# Tuning an antibody against a DUF2188 domain protein

The starting design was an antibody Fv set against the DUF2188 domain-containing protein of *Nonomuraea dietziae*, whose sequence here may represent a single domain. Nothing was tested at the bench: all structures and effects on binding are a model's predictions.

Target sequence: MAGQANSRDVVQRPDGSWAVTRPDGERALFTAETQAEAVKRASELLQRDGGGELRVHGTDGKVRDQRTIAPGNDPVPPKG

Starting design: VH: EVQLQQSGAELVRPGALVKLSCKASGFTFRNAGIHWVKQRPEQGLEWIGWIEVHTGTTIYDPRFRGKASITADTSSNTAYLQLSSLTSEDAAVYYCATGLYLGDDALAYWGQGTTLTVSA VL: DIQMTQSPSSLFASLGGKVTITCKASQDIKNELAWFQHKPGKGPRLLIHYASKLHPGIPSRFSGSGSGRDYSFSISNLEPEDIATYYCLQYLNKDTFGGGTKLEIK

Folding the sequences together gives this model.
Amino acid sequence: MAGQANSRDVVQRPDGSWAVTRPDGERALFTAETQAEAVKRASELLQRDGGGELRVHGTDGKVRDQRTIAPGNDPVPPKG
Amino acid sequence: EVQLQQSGAELVRPGALVKLSCKASGFTFRNAGIHWVKQRPEQGLEWIGWIEVHTGTTIYDPRFRGKASITADTSSNTAYLQLSSLTSEDAAVYYCATGLYLGDDALAYWGQGTTLTVSA
Amino acid sequence: DIQMTQSPSSLFASLGGKVTITCKASQDIKNELAWFQHKPGKGPRLLIHYASKLHPGIPSRFSGSGSGRDYSFSISNLEPEDIATYYCLQYLNKDTFGGGTKLEIK
């Protein structure tokens, strides 16, 4: 992986739903009624994408939790 | 069973407007993103745009801005593609598609396609 | 916007053989790439997503690989039902199809 870390952000939308976004995307990847559902989906996406950082924002927009997500069971093999 | 049932073939005249429909079943339509794709034999598949169903928010390929308008009606679980100012270049098969989630654009589920013919 | 360059535009192959199709993106698409089979009169069929993950129900003779900007798709042990046009799709941003590859078997 040429030095780029994947990331997904979980943010609350004005209508109270929770969205998963990525830094360079124009659209939400999905929304859910609860933060927990959005976190679960964001984790699944990061696992598929070779791992990375999951950032969970509070209702004030600030990062409240950040996790490193490992790759899933279909490995992107690390060299060595 | 996930299904996208599209409206029947259309024969229209140049300059007219047409509205194609895509009725969804077997998944939670409100939570979905619905895509529209144009297929012409020599131009292959072209992505037109996408709608976030519950907000009505749309994103279009620049080539289709001003041509296409995508809407959705959650009361009928139906997405629509409206094409305006029709020309022979708009004659094609039009598909709706979904990956069931807003940004899951692998597009695992497709409608059967609607053939649009434009004749003078 | 992201451009996809798919090669070749057409292929001729023999039953039982193997073919390989490539797609190159104008930027890193982070494995957000799918491969589709399209036959006349039917909607496209998803074969592979996330560059290399076989969609459920798709035979293992279909495969995908690659990363960054460069992706490949292969069909081994070619069968008559594999006659079709194949497309890559990037879905990182504003979805873009490759130009397609028409596969014919002689």
């Amino acid at each position: 992986m040429a030095g780029q870390a994947n990331s997904r952000d979980v943010v609350q939308r004005p209508d109270g739903s929770w969205a998963v976004t990525r830094p360079d995307g124009e659209r939400a990847l999905f929304t859910a009624e609860t933060q927990a559902e959005a976190v679960k989906r964001a984790s699944e996406l990061l696992q598929r994408d070779g791992g990375g950082e999951l950032r969970v924002h509070g209702t004030d927009g600030k990062v409240r939790d950040q996790r490193t997500i490992a790759p899933g069971n279909d490995p992107v093999p690390p060299k060595g | 069973e996930v299904q996208l049932q599209q409206s029947g073939a259309e024969l229209v005249r140049p300059g007219a407007l047409v509205k194609l429909s895509c009725k969804a079943s077997g998944f939670t339509f409100r939570n979905a993103g619905i895509h529209w794709v144009k297929q012409r034999p020599e131009q292959g598949l072209e992505w037109i745009g996408w709608i976030e169903v519950h907000t009505g928010t749309t994103i279009y390929d620049p080539r289709f801005r001003g041509k296409a308008s995508i809407t959705a009606d959650t009361s009928s679980n139906t997405a629509y593609l409206q094409l305006s100012s029709l020309t022979s270049e708009d004659a094609a098969v039009y598909y709706c598609a979904t990956g069931l989630y807003l940004g899951d654009d692998a597009l695992a589920y497709w409608g059967q396609g609607t053939t649009l013919t434009v004749s003078a | 916007d992201i451009q996809m360059t798919q090669s070749p535009s057409s292929l001729f192959a023999s039953l039982g053989g193997k073919v390989t199709i490539t797609c190159k993106a104008s930027q890193d698409i982070k494995n957000e790439l799918a491969w589709f089979q399209h036959k006349p009169g039917k909607g496209p069929r998803l074969l592979i997503h996330y560059a290399s993950k076989l969609h459920p129900g798709i035979p293992s003779r279909f495969s995908g690989s690659g990363s960054g900007r460069d992706y490949s798709f292969s069909i081994s042990n070619l069968e008559p039902e594999d006659i079709a046009t194949y497309y890559c799709l990037q879905y990182l941003n504003k979805d873009t199809f490759g130009g397609g590859t028409k596969l014919e078997i002689k």

HC and LC mark the antibody's heavy and light chains, and residues without either prefix belong to the target. Numbering runs sequentially along each chain.

The antibody sat on a surface rich in arginine. Target Arg27 lay against HC Trp50 and HC Ile59 and formed salt bridges with HC Asp105 and LC Asp95. HC Glu52 paired with Arg13, HC Asp104 with Arg41, and LC Glu32 with Arg8 and Arg22. CDR-H3 also rested on the target strand running from Leu29 to Thr31. This design was the first baseline, the running best against which each mutant was judged.

## 1. HC Leu102→Val

HC Leu102, in CDR-H3, lay against target Phe30 and Thr31, and its backbone hydrogen-bonded to that of Leu29. With valine there, the model rated the antibody less likely to bind, and the baseline stood.

The mutant could not be placed reliably on the target, so its contacts were unknown. Valine is shorter and branches next to the backbone, which may have made it a poor fit against the strand, but this is conjecture.

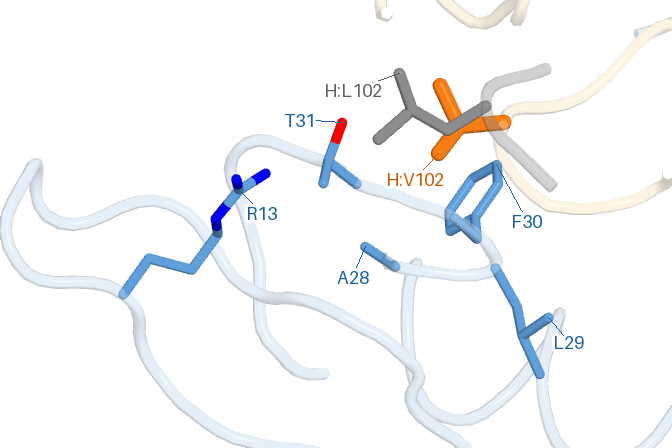
HC Leu102→Val, with the old side chain in gray, the new one in orange, and target Arg13, Ala28, Leu29, Phe30 and Thr31 in blue. Here and below, any dashes link polar atoms that lie close in one sampled model; some don't hold up in repeat predictions, and the text doesn't count them.

## 2. HC His54→Arg

In CDR-H2, HC His54 only grazed target Asp15, Ser17 and Thr31. The arginine mutant was more likely to bind, by the model, and became the baseline.

HC Arg54 settled against Ser17 and formed a salt bridge with Glu33, while LC Glu32 lost its pairing with Arg8. The long, positively charged side chain probably helped by reaching an acidic loop residue that histidine had left unused.

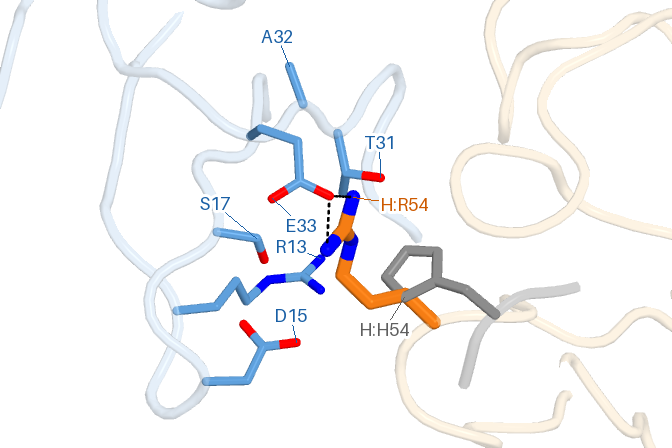
HC His54→Arg among target Arg13, Asp15, Ser17, Thr31, Ala32 and Glu33.

## 3. HC Leu100→Pro

HC Leu100, in CDR-H3, had no consistent contact with the target. Proline raised the predicted likelihood of binding and was carried forward alongside HC Arg54.

The antibody shifted on the target, and the backbone of HC Pro100 accepted a hydrogen bond from Arg41. HC Asn31 came to rest on Phe30 and Thr31, bonding backbone to backbone with the latter. Meanwhile HC Tyr101 left Phe30, and HC Leu102 left Ala28 and Leu29. Proline's ring restricts the backbone, so it may have reshaped CDR-H3 and let CDR-H1 take over along the strand.

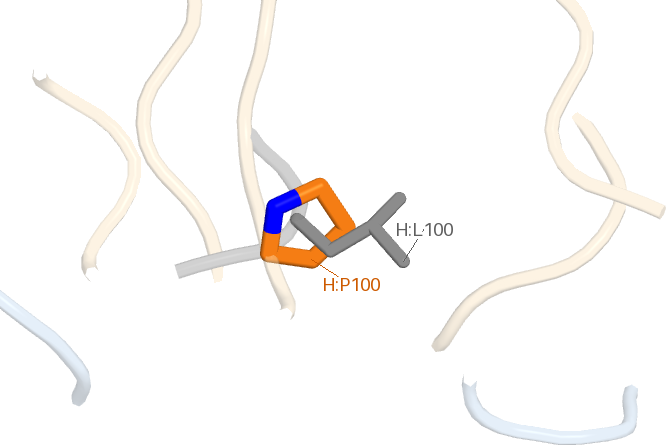
HC Leu100→Pro, with the previous antibody superimposed on the new pose.

## 4. LC Lys30→Tyr

LC Lys30, in CDR-L1, formed a salt bridge with Asp24 in a target loop. The model judged the tyrosine mutant far less likely to bind, and it was dropped.

The neutral ring hardly reached Asp24, and LC His49 lost a hydrogen bond to Asp74. Removing the charge pair was a plausible cause in this pose, although the contacts alone did not explain so large a fall.

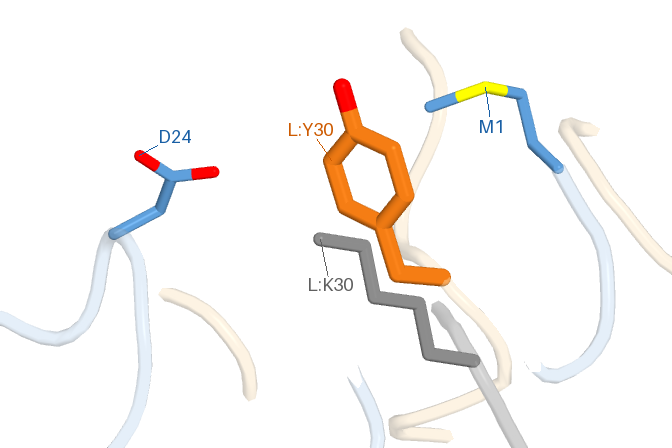
LC Lys30→Tyr beside target Met1 and Asp24.

## 5. HC Leu102→Gly

In the shifted pose, HC Leu102 leaned on Arg48 in the target helix and hydrogen-bonded to it through its backbone. Glycine made binding more likely in the model, and it joined HC Arg54 and HC Pro100 in the baseline.

HC Gly102 made no lasting contact itself. Instead, HC Pro100 now lay against Arg48, HC Tyr101 met Glu44, and HC Asn31 gained a hydrogen bond to the Thr31 backbone. HC Tyr101 lost touch with Pro78, as did LC His49 with Asp74. Glycine's small size and flexibility probably let its neighbors settle. Valine offered no such freedom, though it had been tried in the earlier pose.

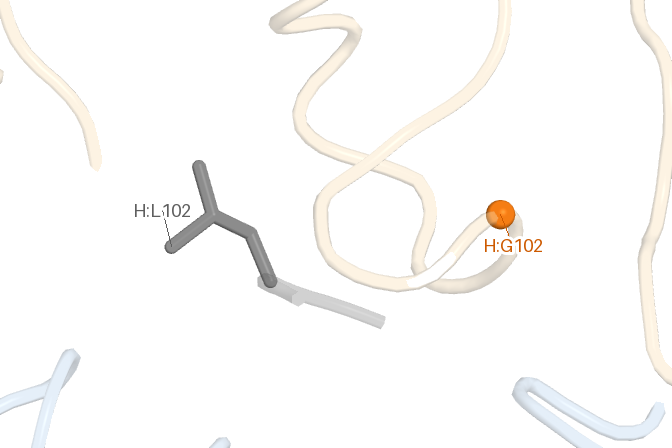
HC Leu102→Gly, with the previous antibody overlaid on the new pose.

## 6. HC Asn31→Tyr

HC Asn31, in CDR-H1, rested on target Phe30 and Thr31 and hydrogen-bonded to Thr31 and Glu37. By the model, the tyrosine mutant was about as likely to bind as the baseline, so asparagine stayed.

Tyrosine kept the backbone pairing with Thr31 and a hydrogen bond to Glu37. It also spread over Ala32, Glu33 and Glu37 and bonded to the Glu33 backbone. However, the other Thr31 hydrogen bonds disappeared, HC Ile59 left Glu26, and HC Tyr101 left Glu44. The gains and losses apparently canceled.

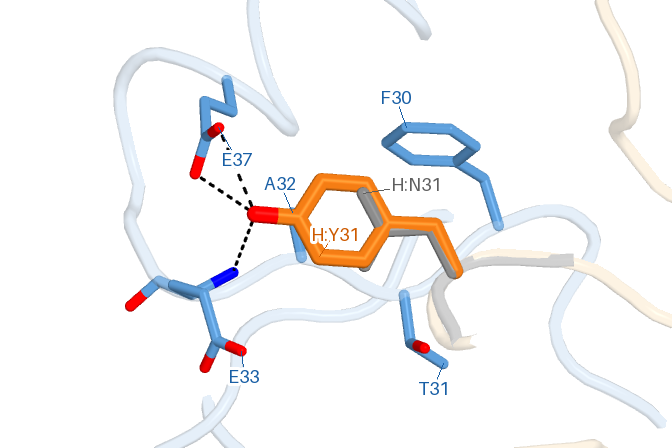
HC Asn31→Tyr with target Phe30, Thr31, Ala32, Glu33 and Glu37.

## 7. LC Asp95→Gly

LC Asp95, in CDR-L3, made a salt bridge with target Arg27. Removing its side chain left the predicted chance of binding essentially unchanged, and the baseline was kept.

Glycine scarcely met Arg27, and the HC Asn31 backbone lost a hydrogen bond to Thr31. Arg27 still had HC Asp105 as an acidic partner, which may have made the light-chain bridge dispensable.

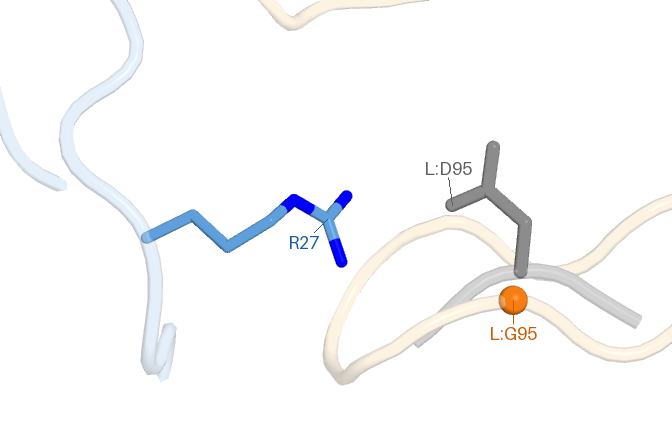
LC Asp95→Gly next to target Arg27.

## 8. HC Arg30→Thr

HC Arg30, in CDR-H1, paired with target Glu33. The model found the threonine mutant neither clearly more nor less likely to bind, and it was not adopted.

Threonine only brushed Thr31. The salt bridge was gone, along with some hydrogen bonding between HC Asn31 and Thr31. Since HC Arg54 also engaged Glu33, the charge at HC position 30 was probably redundant.

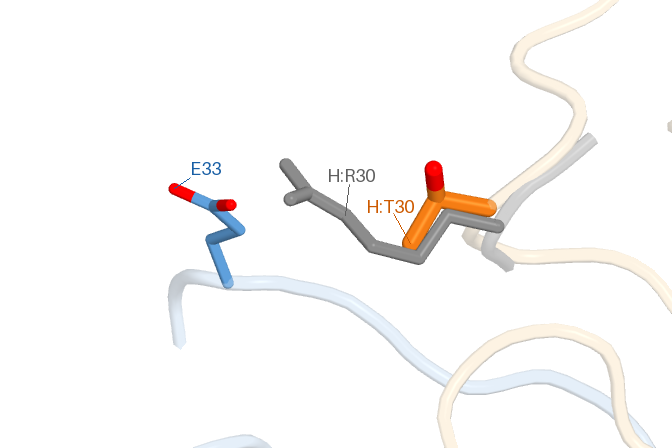
HC Arg30→Thr near target Glu33.

## 9. HC Asp105→Glu

HC Asp105, in CDR-H3, formed salt bridges with target Arg22 and Arg27 and lay against the latter. Lengthening it to glutamate made little difference to the modelled likelihood of binding, so aspartate remained.

Glutamate kept Arg22, exchanged Arg27 for Arg8 and touched Leu45, but it also approached the negative charge of Asp49. With several arginines nearby, the longer acid seems to have changed partners for no net gain.

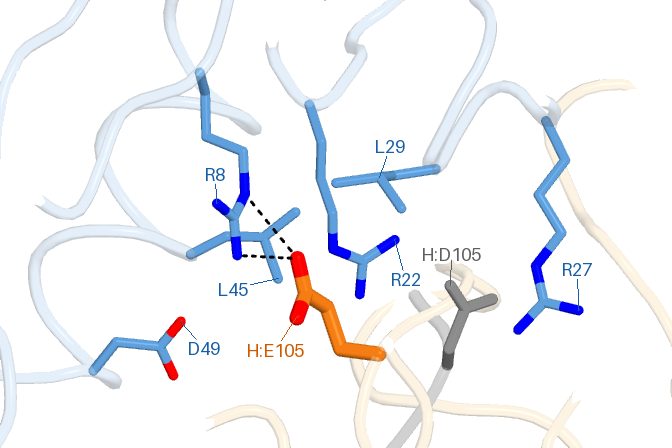
HC Asp105→Glu among target Arg8, Arg22, Arg27, Leu29, Leu45 and Asp49.

## 10. HC Tyr101→Ser

HC Tyr101, in CDR-H3, lay across Arg41 and Glu44 on the target helix. The serine mutant was less likely to bind, according to the model, and was set aside.

Serine made only glancing contact with Phe30 and Arg41. Backbone hydrogen bonds between HC Asp104 and Leu29 and between HC Asn31 and Thr31 were lost as well. The broad ring probably both covered the helix and braced the loop, which a small side chain could not do despite keeping a hydroxyl.

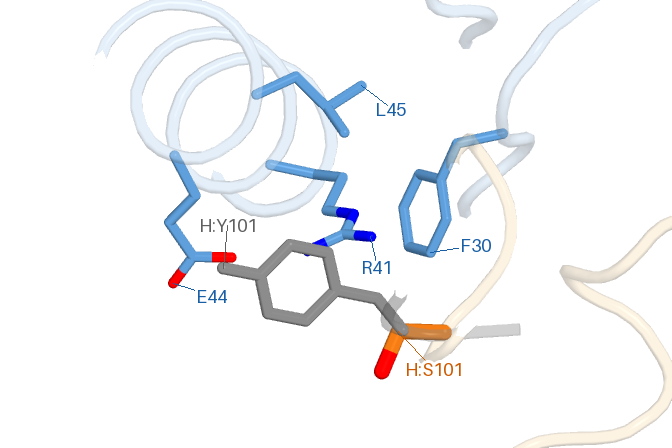
HC Tyr101→Ser with target Phe30, Arg41, Glu44 and Leu45.

## 11. HC His35→Arg

HC His35, in CDR-H1, was in marginal contact with target Arg27. With arginine, binding was predicted to be about as likely as before, and the baseline did not change.

The new positive charge sat close to that of Arg27. Elsewhere, LC His49 gained a hydrogen bond to the Arg48 backbone, and the LC Lys94 backbone bonded to Arg27. These additions may have offset the repulsion.

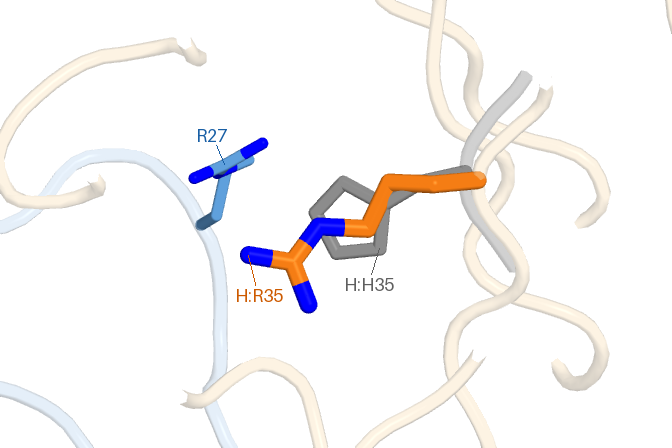
HC His35→Arg beside target Arg27.

## 12. HC Asn31→Leu

HC Asn31 lay on target Phe30 and Thr31, held by hydrogen bonds to Thr31 and Glu37. Leucine, similar in size but nonpolar, left the antibody far less likely to bind in the model and was rejected.

It touched Thr31 and Ala32 but made none of those hydrogen bonds. HC Glu52 and HC Arg54 also came away from Thr31, although the arginine gained a salt bridge with Asp15. Tyrosine had been tolerated while keeping the Thr31 backbone pairing and a bond to Glu37, so hydrogen bonding probably mattered more here than size.

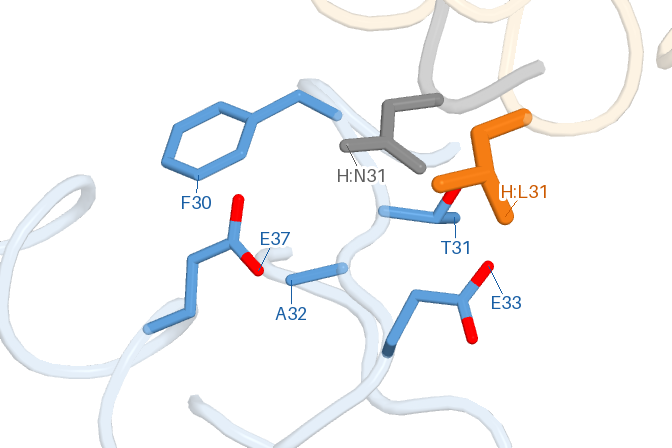
HC Asn31→Leu alongside target Phe30, Thr31, Ala32, Glu33 and Glu37.

## 13. HC Arg54→Glu

In the baseline, HC Arg54 stretched over target Ser17, Thr31 and Ala32, hydrogen-bonded to Thr31 and paired with Glu33. Reversing its charge sharply lowered the predicted likelihood of binding, and arginine was retained.

Glutamate lost those contacts and sat near the like-charged Asp15. HC Arg30 parted from Glu33 and HC Asn31 lost a backbone bond to Thr31, while LC His49 gained a bond to the Arg48 backbone. Repulsion from this acidic patch probably compounded the loss of arginine's contacts.

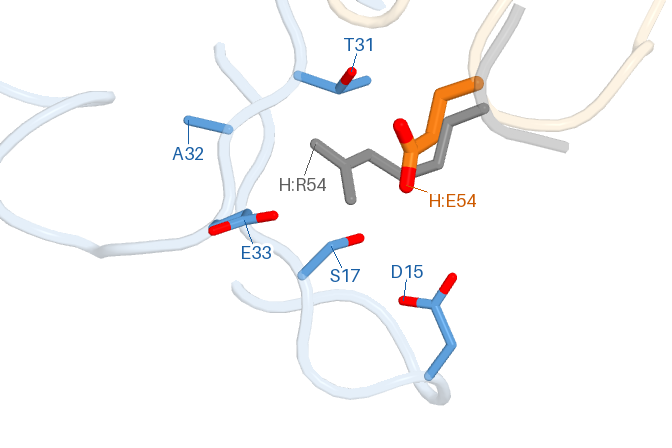
HC Arg54→Glu with target Asp15, Ser17, Thr31, Ala32 and Glu33.

## 14. HC Arg54→Gly

This mutation removed the side chain that spanned target Ser17, Thr31, Ala32 and Glu33. The model rated the mutant less likely to bind, and the baseline held.

Glycine had no stable contact with the target. HC Asn31 lost Phe30, Glu37 and a bond to the Thr31 backbone, though it found another hydrogen bond to Thr31. HC Pro100 reached Leu45, and HC Tyr101 bonded to Glu44. A decline with no repelling charge present suggested that arginine's own contacts were valuable.

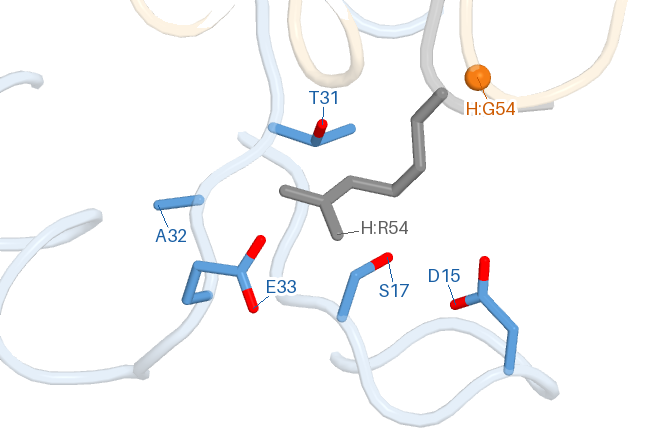
HC Arg54→Gly near target Asp15, Ser17, Thr31, Ala32 and Glu33.

## 15. HC Arg54→Ser

Here a small polar residue replaced the arginine that lay along target Thr31 and paired with Glu33. Binding became far less likely, by the model, and the mutation was discarded.

Serine merely skimmed Arg13. HC Asn31 again lost Phe30 and Glu37 and rearranged its bonds to Thr31, while CDR-H3 gained the same helix contacts as with glycine. Serine presumably lacked the reach and charge to hold this region in place. The contacts did not show why it fared worse than glycine.

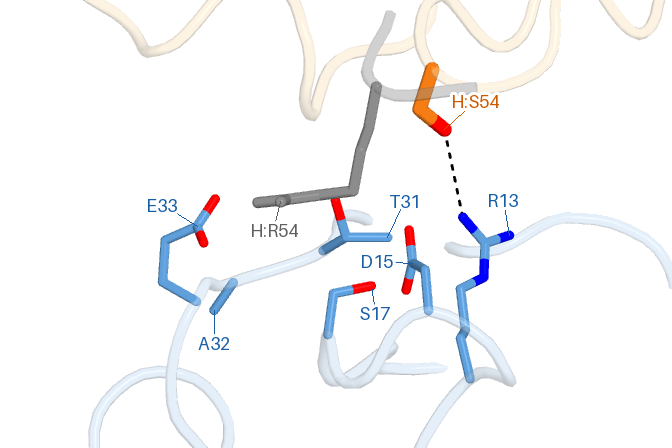
HC Arg54→Ser among target Arg13, Asp15, Ser17, Thr31, Ala32 and Glu33.

## 16. HC Arg30→Phe

An aromatic ring replaced HC Arg30, a salt-bridge partner of target Glu33. The mutant's predicted chance of binding was roughly level with the baseline's, and it was not carried forward.

Phenylalanine made only faint contact with Thr31 and Glu33, and HC Arg54 slipped off Ala32. As with threonine, losing the bridge cost little, probably because HC Arg54 still paired with Glu33.

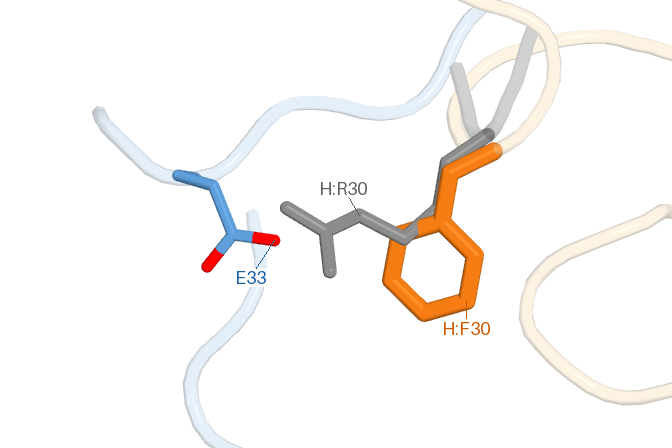
HC Arg30→Phe next to target Glu33.

## The resulting design

The best design overall was HC His54→Arg + HC Leu100→Pro + HC Leu102→Gly. By the model, it was far more likely to bind than the starting antibody, and its interface was predicted with confidence.

Final design: VH: EVQLQQSGAELVRPGALVKLSCKASGFTFRNAGIHWVKQRPEQGLEWIGWIEVRTGTTIYDPRFRGKASITADTSSNTAYLQLSSLTSEDAAVYYCATGPYGGDDALAYWGQGTTLTVSA VL: DIQMTQSPSSLFASLGGKVTITCKASQDIKNELAWFQHKPGKGPRLLIHYASKLHPGIPSRFSGSGSGRDYSFSISNLEPEDIATYYCLQYLNKDTFGGGTKLEIK

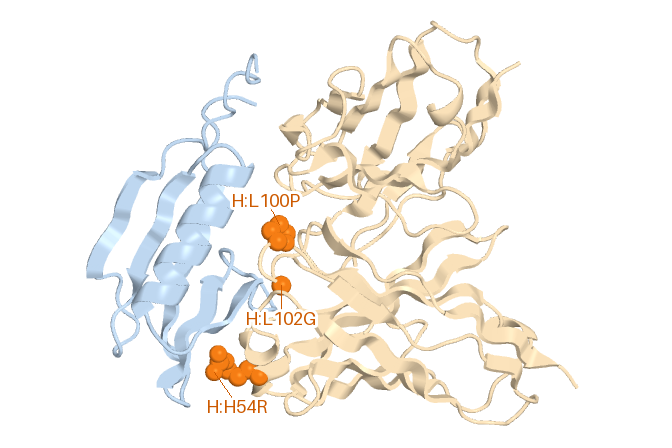
The whole final complex, with the target in pale blue, the antibody in pale orange and the side chains that differ from the start as orange spheres.

## What this target wants from a binder

The predictions favored a firm hold on the target stretch from Phe30 to Glu33. That meant a long, positive arginine at HC position 54, and a residue at HC position 31, asparagine or tyrosine, that could pair with the Thr31 backbone and hydrogen-bond to Glu37. Against the helix bearing Arg41, Glu44 and Arg48, they favored a CDR-H3 with rigid HC Pro100, aromatic HC Tyr101 and flexible HC Gly102.

Acidic partners for the target's arginines completed the core: HC Glu52 for Arg13, and HC Asp105 for Arg22 and Arg27, with glutamate also tolerated there. HC Trp50 and HC Ile59 covered Arg27, LC Glu32 and LC Tyr91 met Arg22, and LC His49, LC Tyr50 and LC Lys53 gathered around Asp49, though none of these supporting residues was varied. HC Arg30 and LC Asp95, whose target partners were shared, appeared replaceable.

The predictions argued against an acidic or small residue at HC position 54, nonpolar leucine at HC position 31 and serine at HC position 101. In earlier baselines, they also disfavored valine at HC position 102 and tyrosine in place of LC Lys30.